# Side-chain replacements in a nanobody designed against a DUF4911 protein

The target was a DUF4911 domain-containing protein from a Deltaproteobacteria bacterium.

Target sequence: MNSVVLRLARKDIAYVKFILEGYDGLGVMRTLDPYTARVVIEYPKAQYDVLASLIDALKKERVVKEVLSWQA

Starting nanobody, numbered sequentially rather than by an antibody scheme: QVQLVESGGGLVQAGGSLRLSCAASGFTVSSHIMAWYRQAPGKEREWVAAINRGTDATRYADSVKGRFTISRDNAKNTVYLQMNSLKPEDTAVYYCNVTYLSSSGTYRIYWGQGTQVTVSA

In silico complex, binder last:
């Protein structure tokens, strides 16, 4: 029941979804607002460290523009 | 150490074709998600295509779907981008990348140096 809300680069929404699909069990992404590129990733609690590492890597590359919230 | 080297760029007329190569070292291309990006002058990098690890599952940006094909050759540890029906708006520096998961469980994204593609009208 854990989630994280992100703002992405709009052109990268499909790419981020593809990455998550390639790493089974890491998380499932839904688009909240495609115009502003707001998305939510639902993830198992045990995957927090791995997912946070991926998000940090994507933020360094400006694929993730902003981490809006982490929700337990 | 992870390295990626792109090649195959050049000048081509609109409607033409070009194949880019991304030679990888320090990791096995079939074990990681590989992607192509491009950056036109004055614009942010944009994703073009990706190929999944383990399988040949692929995904493309809408602007290139049906014209570009990503593939890999595991024996040569190389990823390709076949670009057909090229348009002037495809003019950009093309980069390959890898979403690399280290043995310590840390993700890193590594980029190549890029190869210039110029499509003349």
């Amino acid at each position: 029941m854990n989630s994280v809300v992100l703002r992405l680069a709009r052109k990268d929404i499909a790419y981020v979804k593809f990455i998550l699909e390639g790493y089974d069990g890491l998380g499932v992404m839904r688009t909240l607002d495609p115009y502003t590129a707001r998305v939510v990733i639902e993830y198992p609690k045990a995957q927090y460290d791995v997912l946070a590492s991926l998000i940090d890597a994507l933020k360094k590359e400006r694929v993730v523009k902003e981490v809006l919230s982490w929700q337990a | 150490q992870v390295q990626l080297v792109e090649s195959g760029g050049g000048l081509v007329q609109a409607g033409g074709s070009l194949r880019l190569s991304c030679a990888a070292s320090g990791f096995t291309v079939s074990s990681h998600i590989m992607a192509w990006y491009r950056q036109a002058p004055g614009k942010e990098r944009e994703w073009v295509a990706a190929i999944n690890r383990g399988t040949d599952a692929t995904r493309y940006a809408d602007s290139v779907k049906g014209r570009f094909t990503i593939s890999r050759d595991n024996a040569k540890n190389t990823v390709y981008l076949q670009m057909n029906s090229l348009k002037p708006e495809d003019t950009a520096v093309y980069y390959c990348n890898v979403t690399y998961l280290s043995s310590s469980g840390t993700y890193r994204i590594y980029w190549g140096q890029g190869t210039q593609v110029t499509v003349s009208a």

Every structure and binding effect described here was predicted by computation, not measured.

Candidate 1. Tyr107→Asn altered a CDR3 residue that lay against the target's Tyr23, Val50, Ser53 and Leu54, with a backbone hydrogen bond to Ser53. In this variant, predicted recognition of the target was intact. Asn107 kept the Ser53 contacts and hydrogen-bonded to the target's Val50 backbone, while the binder's Leu101 picked up Tyr23 and Leu54, perhaps compensating for the missing ring. The starting design remained the parent, the best design so far.

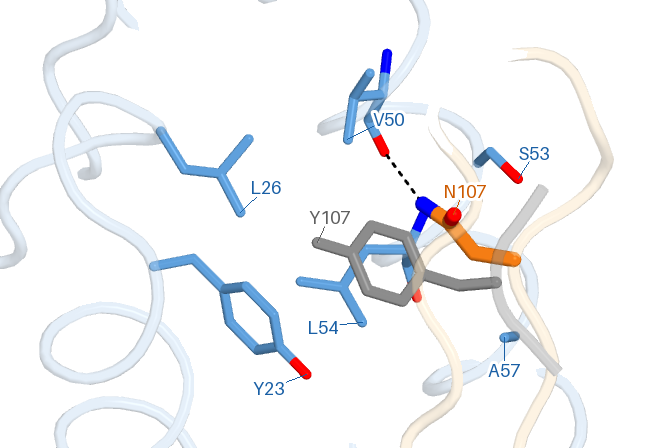
Tyr107→Asn, with the old side chain in gray, the new one in orange, and target residues including Tyr23, Val50, Ser53 and Leu54 in blue. Only one of the repeated predictions is pictured each time, with dashes for its possible hydrogen bonds; the text goes by what most predictions agree on, which may be fewer bonds.

Candidate 2. Ile109→Asn replaced a CDR3 side chain resting on the target's Ala57, Leu58 and Glu61. When it came to modelled binding, this candidate stayed level with the parent. Asn109 exchanged that packing for a hydrogen bond to Glu61, and contacts elsewhere were both made and broken. The gains and losses may have cancelled.

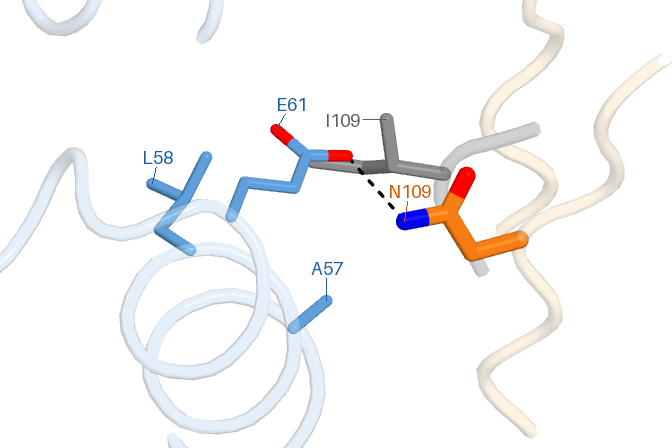
Ile109→Asn beside the target's Ala57, Leu58 and Glu61.

Candidate 3. Arg53→Asp reversed the charge of a CDR2 residue that hydrogen-bonded to the target's Gly22 backbone and leaned on Tyr23. The replacement rendered the binder neither more nor less potent in the prediction. Asp53 only grazed Gly22, while the binder's Thr99 gained packing against Tyr23. The arginine's contacts were apparently dispensable.

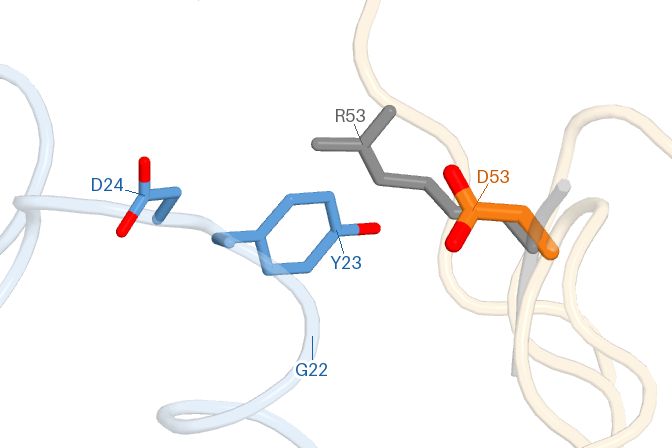
Arg53→Asp near the target's Gly22, Tyr23 and Asp24.

Candidate 4. Asn52→His changed a CDR2 residue that sat against the target's Phe18. Introducing histidine was predicted to leave binding intact. His52 touched both Phe18 and Gly22 of the target, suggesting that there was room for a larger polar side chain, although filling it this way brought no advantage.

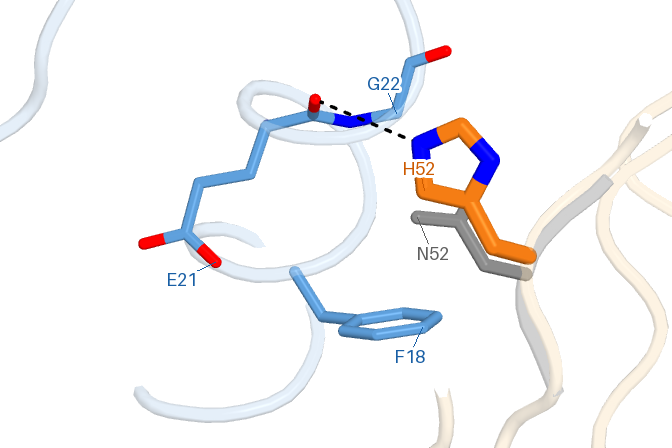
Asn52→His with the target's Phe18, Glu21 and Gly22.

Candidate 5. Thr58→Leu concerned a CDR2 residue that only brushed the target's Phe18. In the Thr58→Leu variant, computed recognition matched the parent's. The leucine was just as peripheral, so its added hydrophobic surface probably had little to bury itself against.

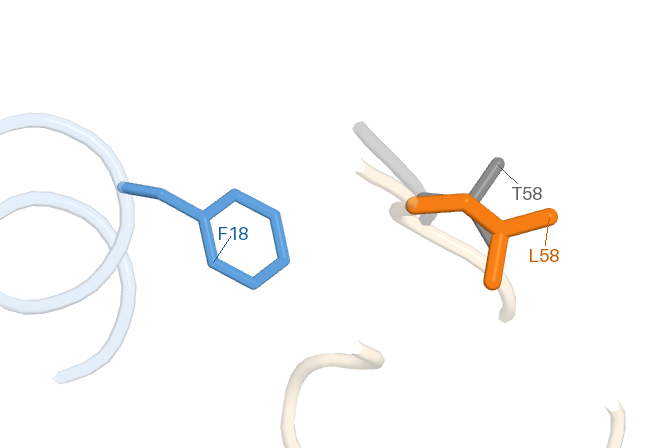
Thr58→Leu near the target's Phe18.

Candidate 6. Thr99→Leu replaced a CDR3 residue that hydrogen-bonded to the target's Tyr15 and, through its backbone, to Tyr23. Here predicted binding got far better. Leu99 gave up those bonds and settled against the target's Ile19 and Leu54, while the binder's Ile109 lost touch with the target's Ala57. A nonpolar side chain probably suited these aliphatic neighbours better than a hydroxyl, which is costly to strip of water. This candidate became the parent.

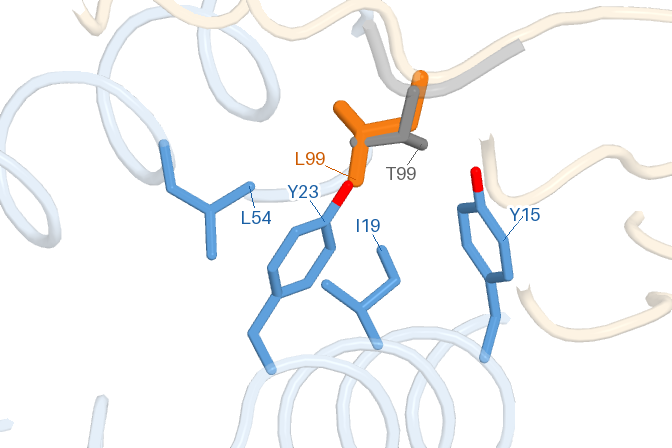
Thr99→Leu among the target's Tyr15, Ile19, Tyr23 and Leu54.

Candidate 7. Leu99→Phe put an aromatic ring where leucine met the target's Ile19 and Leu54. It rendered the binder less potent in the model. Phe99 kept both partners, reached the target's Tyr23 and Leu58, and made a backbone hydrogen bond to Tyr23, but the binder's Ala50 came away from the target's Tyr15. Despite its wider reach, the ring may have been too bulky for the surfaces to fit well. Leu99 was retained.

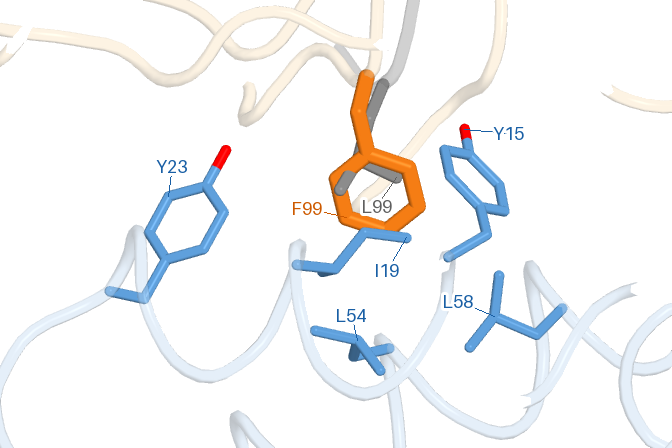
Leu99→Phe with the target's Tyr15, Ile19, Tyr23, Leu54 and Leu58.

Candidate 8. Tyr107→Phe removed the hydroxyl from the CDR3 ring lying on the target's Tyr23, Val50, Ser53 and Leu54. Introducing it was predicted to raise binding greatly. Phe107 preserved those contacts, including the backbone bond to Ser53, and added the target's Leu26. Elsewhere, the binder's Asn52 gained a hydrogen bond to the backbone of target Phe18, while its Ile33 lost contact with that residue. A wholly nonpolar ring probably sat more easily in this largely hydrophobic patch. The new parent carried Thr99→Leu/Tyr107→Phe.

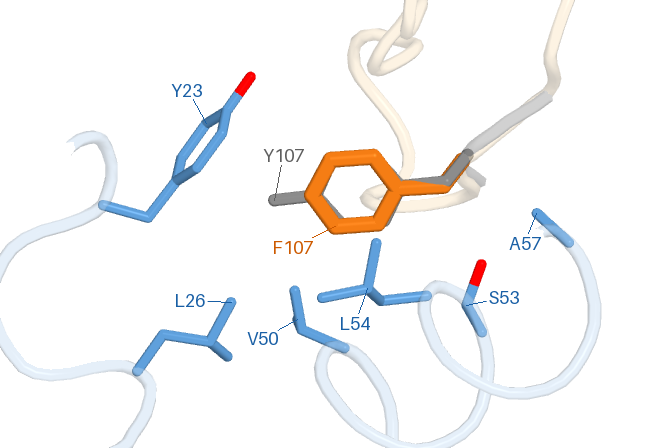
Tyr107→Phe among the target's Tyr23, Leu26, Val50, Ser53 and Leu54.

Candidate 9. Arg59→Ala shortened a CDR2 residue that lay on the target's Phe18 and formed a salt bridge with Glu21. In this variant, modelled recognition was preserved. Ala59 still touched Phe18, but the salt bridge was gone. That ion pair may have been worth little, as is common where water competes for the charges.

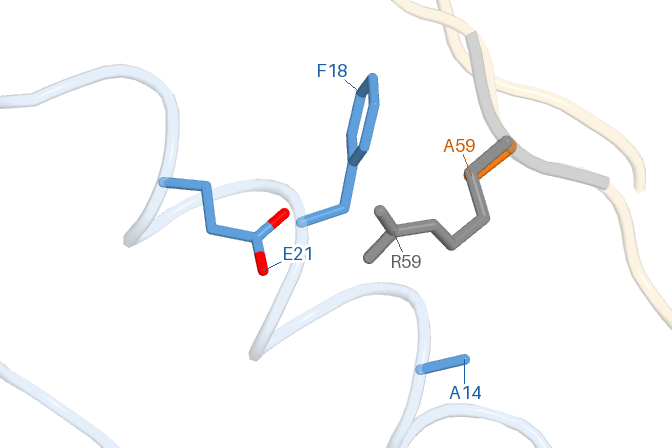
Arg59→Ala beside the target's Ala14, Phe18 and Glu21.

Candidate 10. Leu99→Val trimmed the side chain that contacted the target's Ile19 and Leu54. Predicted binding stayed about where it was. Val99 held Ile19 but fell short of Leu54. Other binder contacts shifted, with Asn97 gaining a hydrogen bond to the target's Tyr15 and Asn52 losing its bond to the Phe18 backbone. Since valine resembles threonine in shape, the result suggested that nonpolar character mattered more here than reach. The parent kept leucine.

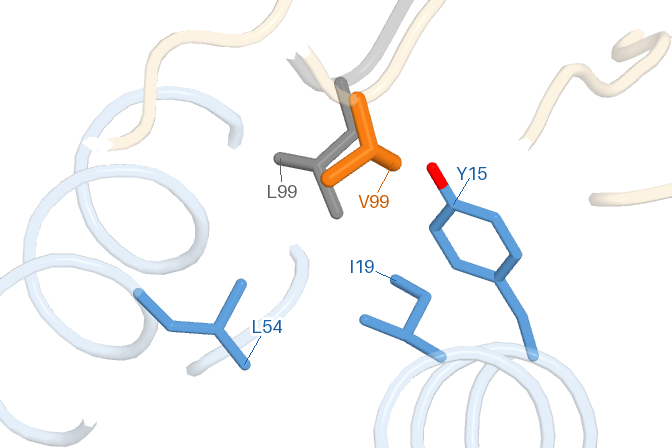
Leu99→Val with the target's Tyr15, Ile19 and Leu54.

Candidate 11. Asn52→Val replaced the amide that touched the target's Phe18 and hydrogen-bonded to its backbone. The replacement rendered the binder far less potent by prediction. Val52 still touched Phe18, but its side chain could not hydrogen-bond. That loss alone was an incomplete explanation, because the bond had also vanished in candidate 10 without penalty. A branched, nonpolar group may have fitted poorly beside the target's backbone, where asparagine and histidine were tolerated. Asn52 stayed.

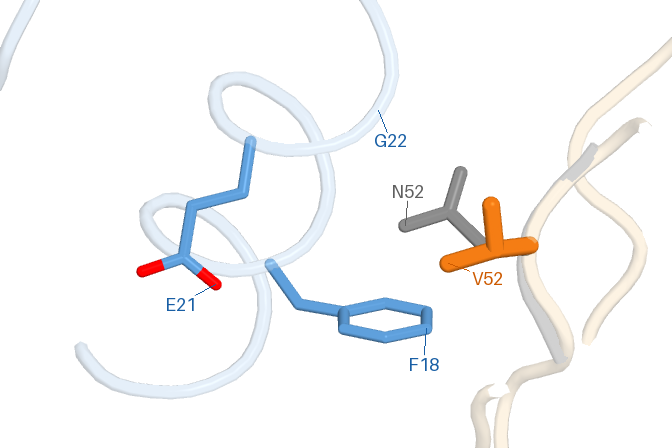
Asn52→Val near the target's Phe18, Glu21 and Gly22.

Candidate 12. Leu101→Asn made a polar residue of a CDR3 leucine resting on the target's Tyr23. Introducing it was expected to leave binding essentially intact. Asn101 scarcely reached Tyr23, and the binder's Phe107 lost contact with the target's Leu26. Neither contact seemed essential, so Leu26 was unlikely to be the whole explanation for candidate 8.

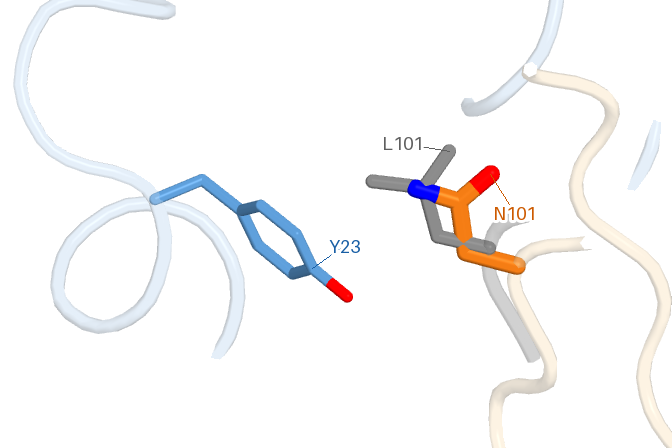
Leu101→Asn beside the target's Tyr23.

Candidate 13. Gly105→Ile added a side chain at a CDR3 position that skimmed the target's Val50 and Ser53. In the Gly105→Ile variant, predicted recognition was about the same. Ile105 formed a backbone hydrogen bond to Ser53, but its side chain found no firm packing, which may explain why the added bulk earned nothing.

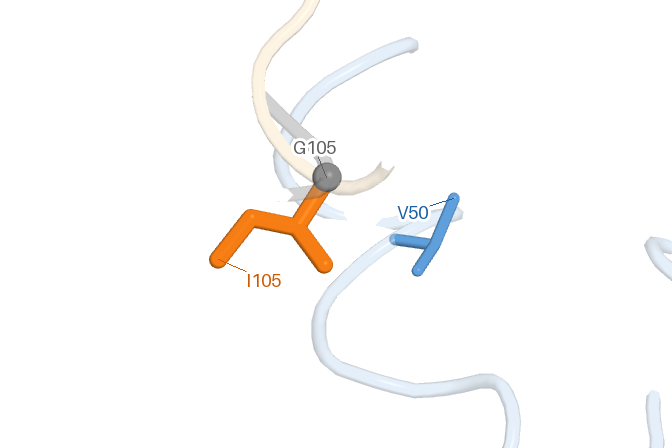
Gly105→Ile near the target's Val50.

Candidate 14. Ala57→Val enlarged a CDR2 residue in only glancing contact with the target's Phe18. As for computed binding, it held steady. Val57 remained at the margin, while the binder's Ile33 regained Phe18 and its Asn52 lost the bond to that residue's backbone. Position 57 of the binder appeared too peripheral for a small enlargement to matter.

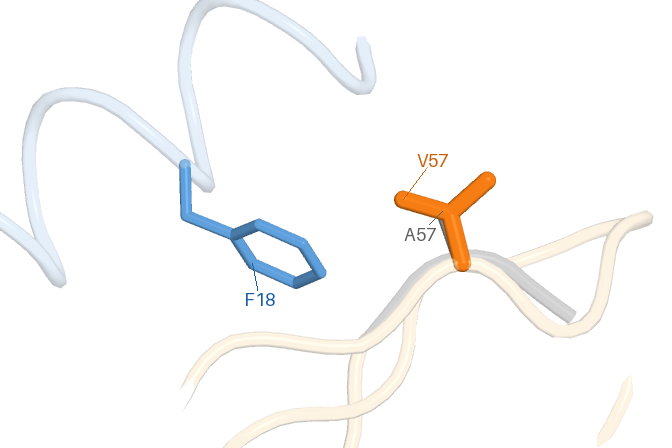
Ala57→Val near the target's Phe18.

Candidate 15. Arg53→Thr removed the long CDR2 side chain that lay along the target's Gly22 and Tyr23 and hydrogen-bonded to the Gly22 backbone. It left the binder about equally potent in the model. Thr53 made no lasting contact with the target. The binder's Ile33 and Ala57 closed onto the target's Phe18, and Asn52 again lost its hydrogen bond. As in candidate 3, the interface seemed able to adjust to losing this arginine.

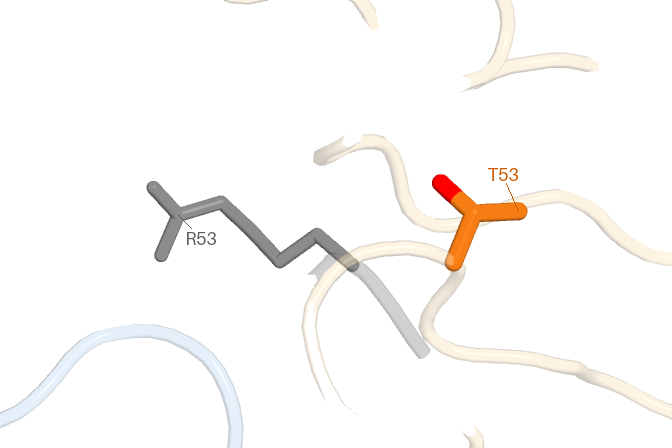
Arg53→Thr, with the old binder superimposed on the new pose and no target residue near enough to be drawn.

Candidate 16. Leu99→Met substituted an unbranched side chain for the leucine against the target's Ile19 and Leu54. Introducing methionine was predicted to lower binding. Met99 kept Leu54 and extended to the target's Leu58, but let go of Ile19. Both methionine and phenylalanine had reached Leu58 and fared worse than leucine, suggesting that this site preferred a compact aliphatic group. The parent was unchanged.

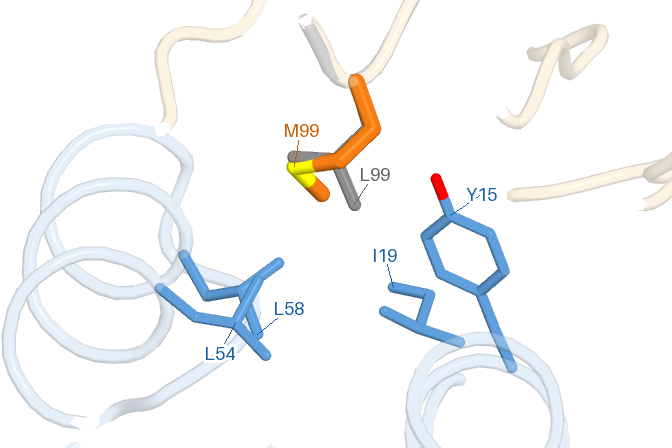
Leu99→Met with the target's Tyr15, Ile19, Leu54 and Leu58.

Candidate 17. Arg59→Thr put a small polar residue in place of the arginine that touched the target's Phe18 and paired with Glu21. In this variant, modelled recognition was intact. Thr59, like alanine before it, kept the Phe18 contact without the salt bridge, reinforcing the inference that this charge pair contributed little.

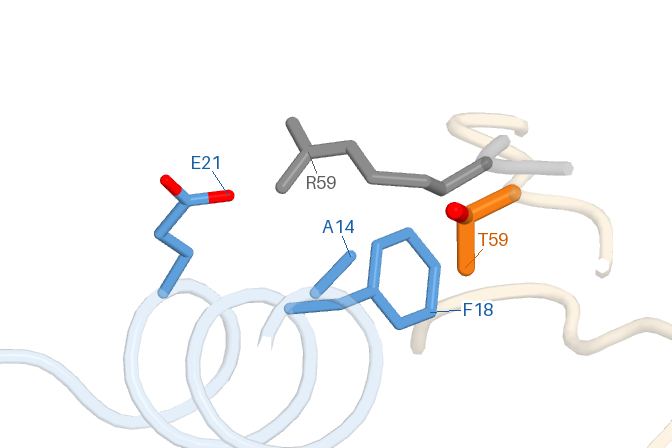
Arg59→Thr beside the target's Ala14, Phe18 and Glu21.

Candidate 18. Asn52→Gln lengthened the CDR2 amide that touched the target's Phe18 and hydrogen-bonded to its backbone. With this replacement, predicted binding got better. Gln52 kept both interactions, and the binder's Ile33 returned to Phe18. The extra methylene may have let the hydrogen bond coexist with that packing, whereas in candidates 8, 10, 14 and 15 one had been gained as the other was lost. This replacement was kept.

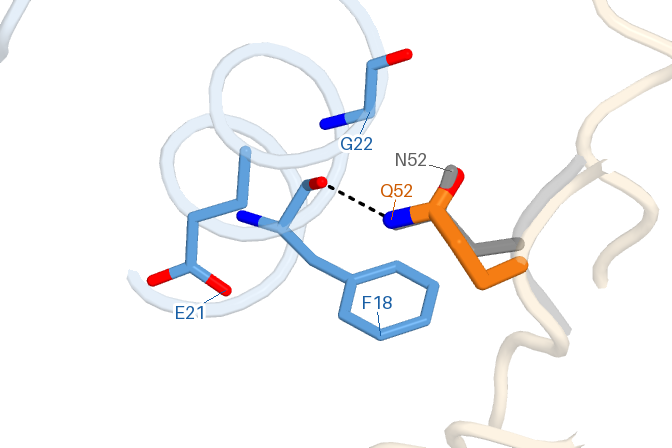
Asn52→Gln with the target's Phe18, Glu21 and Gly22.

The best design overall was candidate 18, carrying Asn52→Gln/Thr99→Leu/Tyr107→Phe. Its predicted binding was far better than that of the starting nanobody, and its interface was modelled with confidence.

Final sequence: QVQLVESGGGLVQAGGSLRLSCAASGFTVSSHIMAWYRQAPGKEREWVAAIQRGTDATRYADSVKGRFTISRDNAKNTVYLQMNSLKPEDTAVYYCNVLYLSSSGTFRIYWGQGTQVTVSA

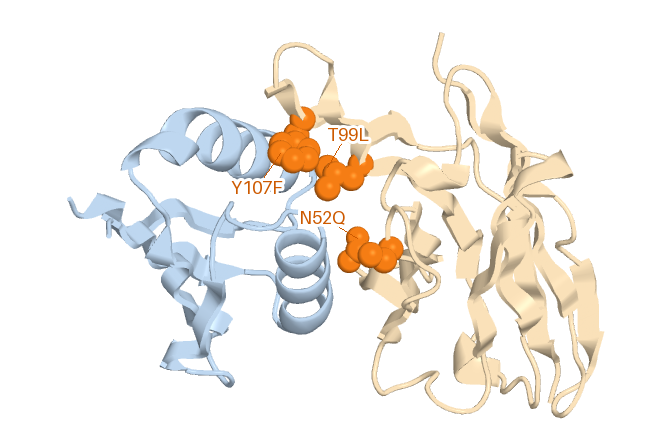
The whole final complex, with the target in pale blue, the binder in pale orange, and the side chains changed by Asn52→Gln/Thr99→Leu/Tyr107→Phe as orange spheres.

The predictions favored a binder that covered the target's hydrophobic, mostly helical face with well-fitted nonpolar side chains. Binder position 99 called for a compact aliphatic residue against the target's Ile19, with leucine also reaching Leu54 and valine doing about as well. Position 107 did best with phenylalanine, set among the target's Tyr23, Leu26, Val50 and Leu54. Position 52 favored a polar side chain, ideally glutamine, able to hydrogen-bond to the target's Phe18 backbone.

Around these sites, the binder's Ile33, Ala35, Tyr37, Trp47 and Ala50 covered the target's Tyr15, Phe18 and their neighbours. Its framework residues Glu44, Arg45 and Glu46 formed salt bridges with the target's Lys65, Glu61 and Lys11, respectively, and its Trp111 also bonded to Glu61. None of these binder residues was varied, so their importance remained untested. Binder positions 53, 57, 58, 59, 101, 105 and 109 accepted the replacements tried without gaining from them.

The predictions argued against valine at binder position 52, against threonine, phenylalanine or methionine at 99, and against keeping the tyrosine hydroxyl at 107. Adding hydrophobic bulk at the margin brought no computed benefit, and matching each central side chain to its surroundings appeared to matter more than simply adding contacts.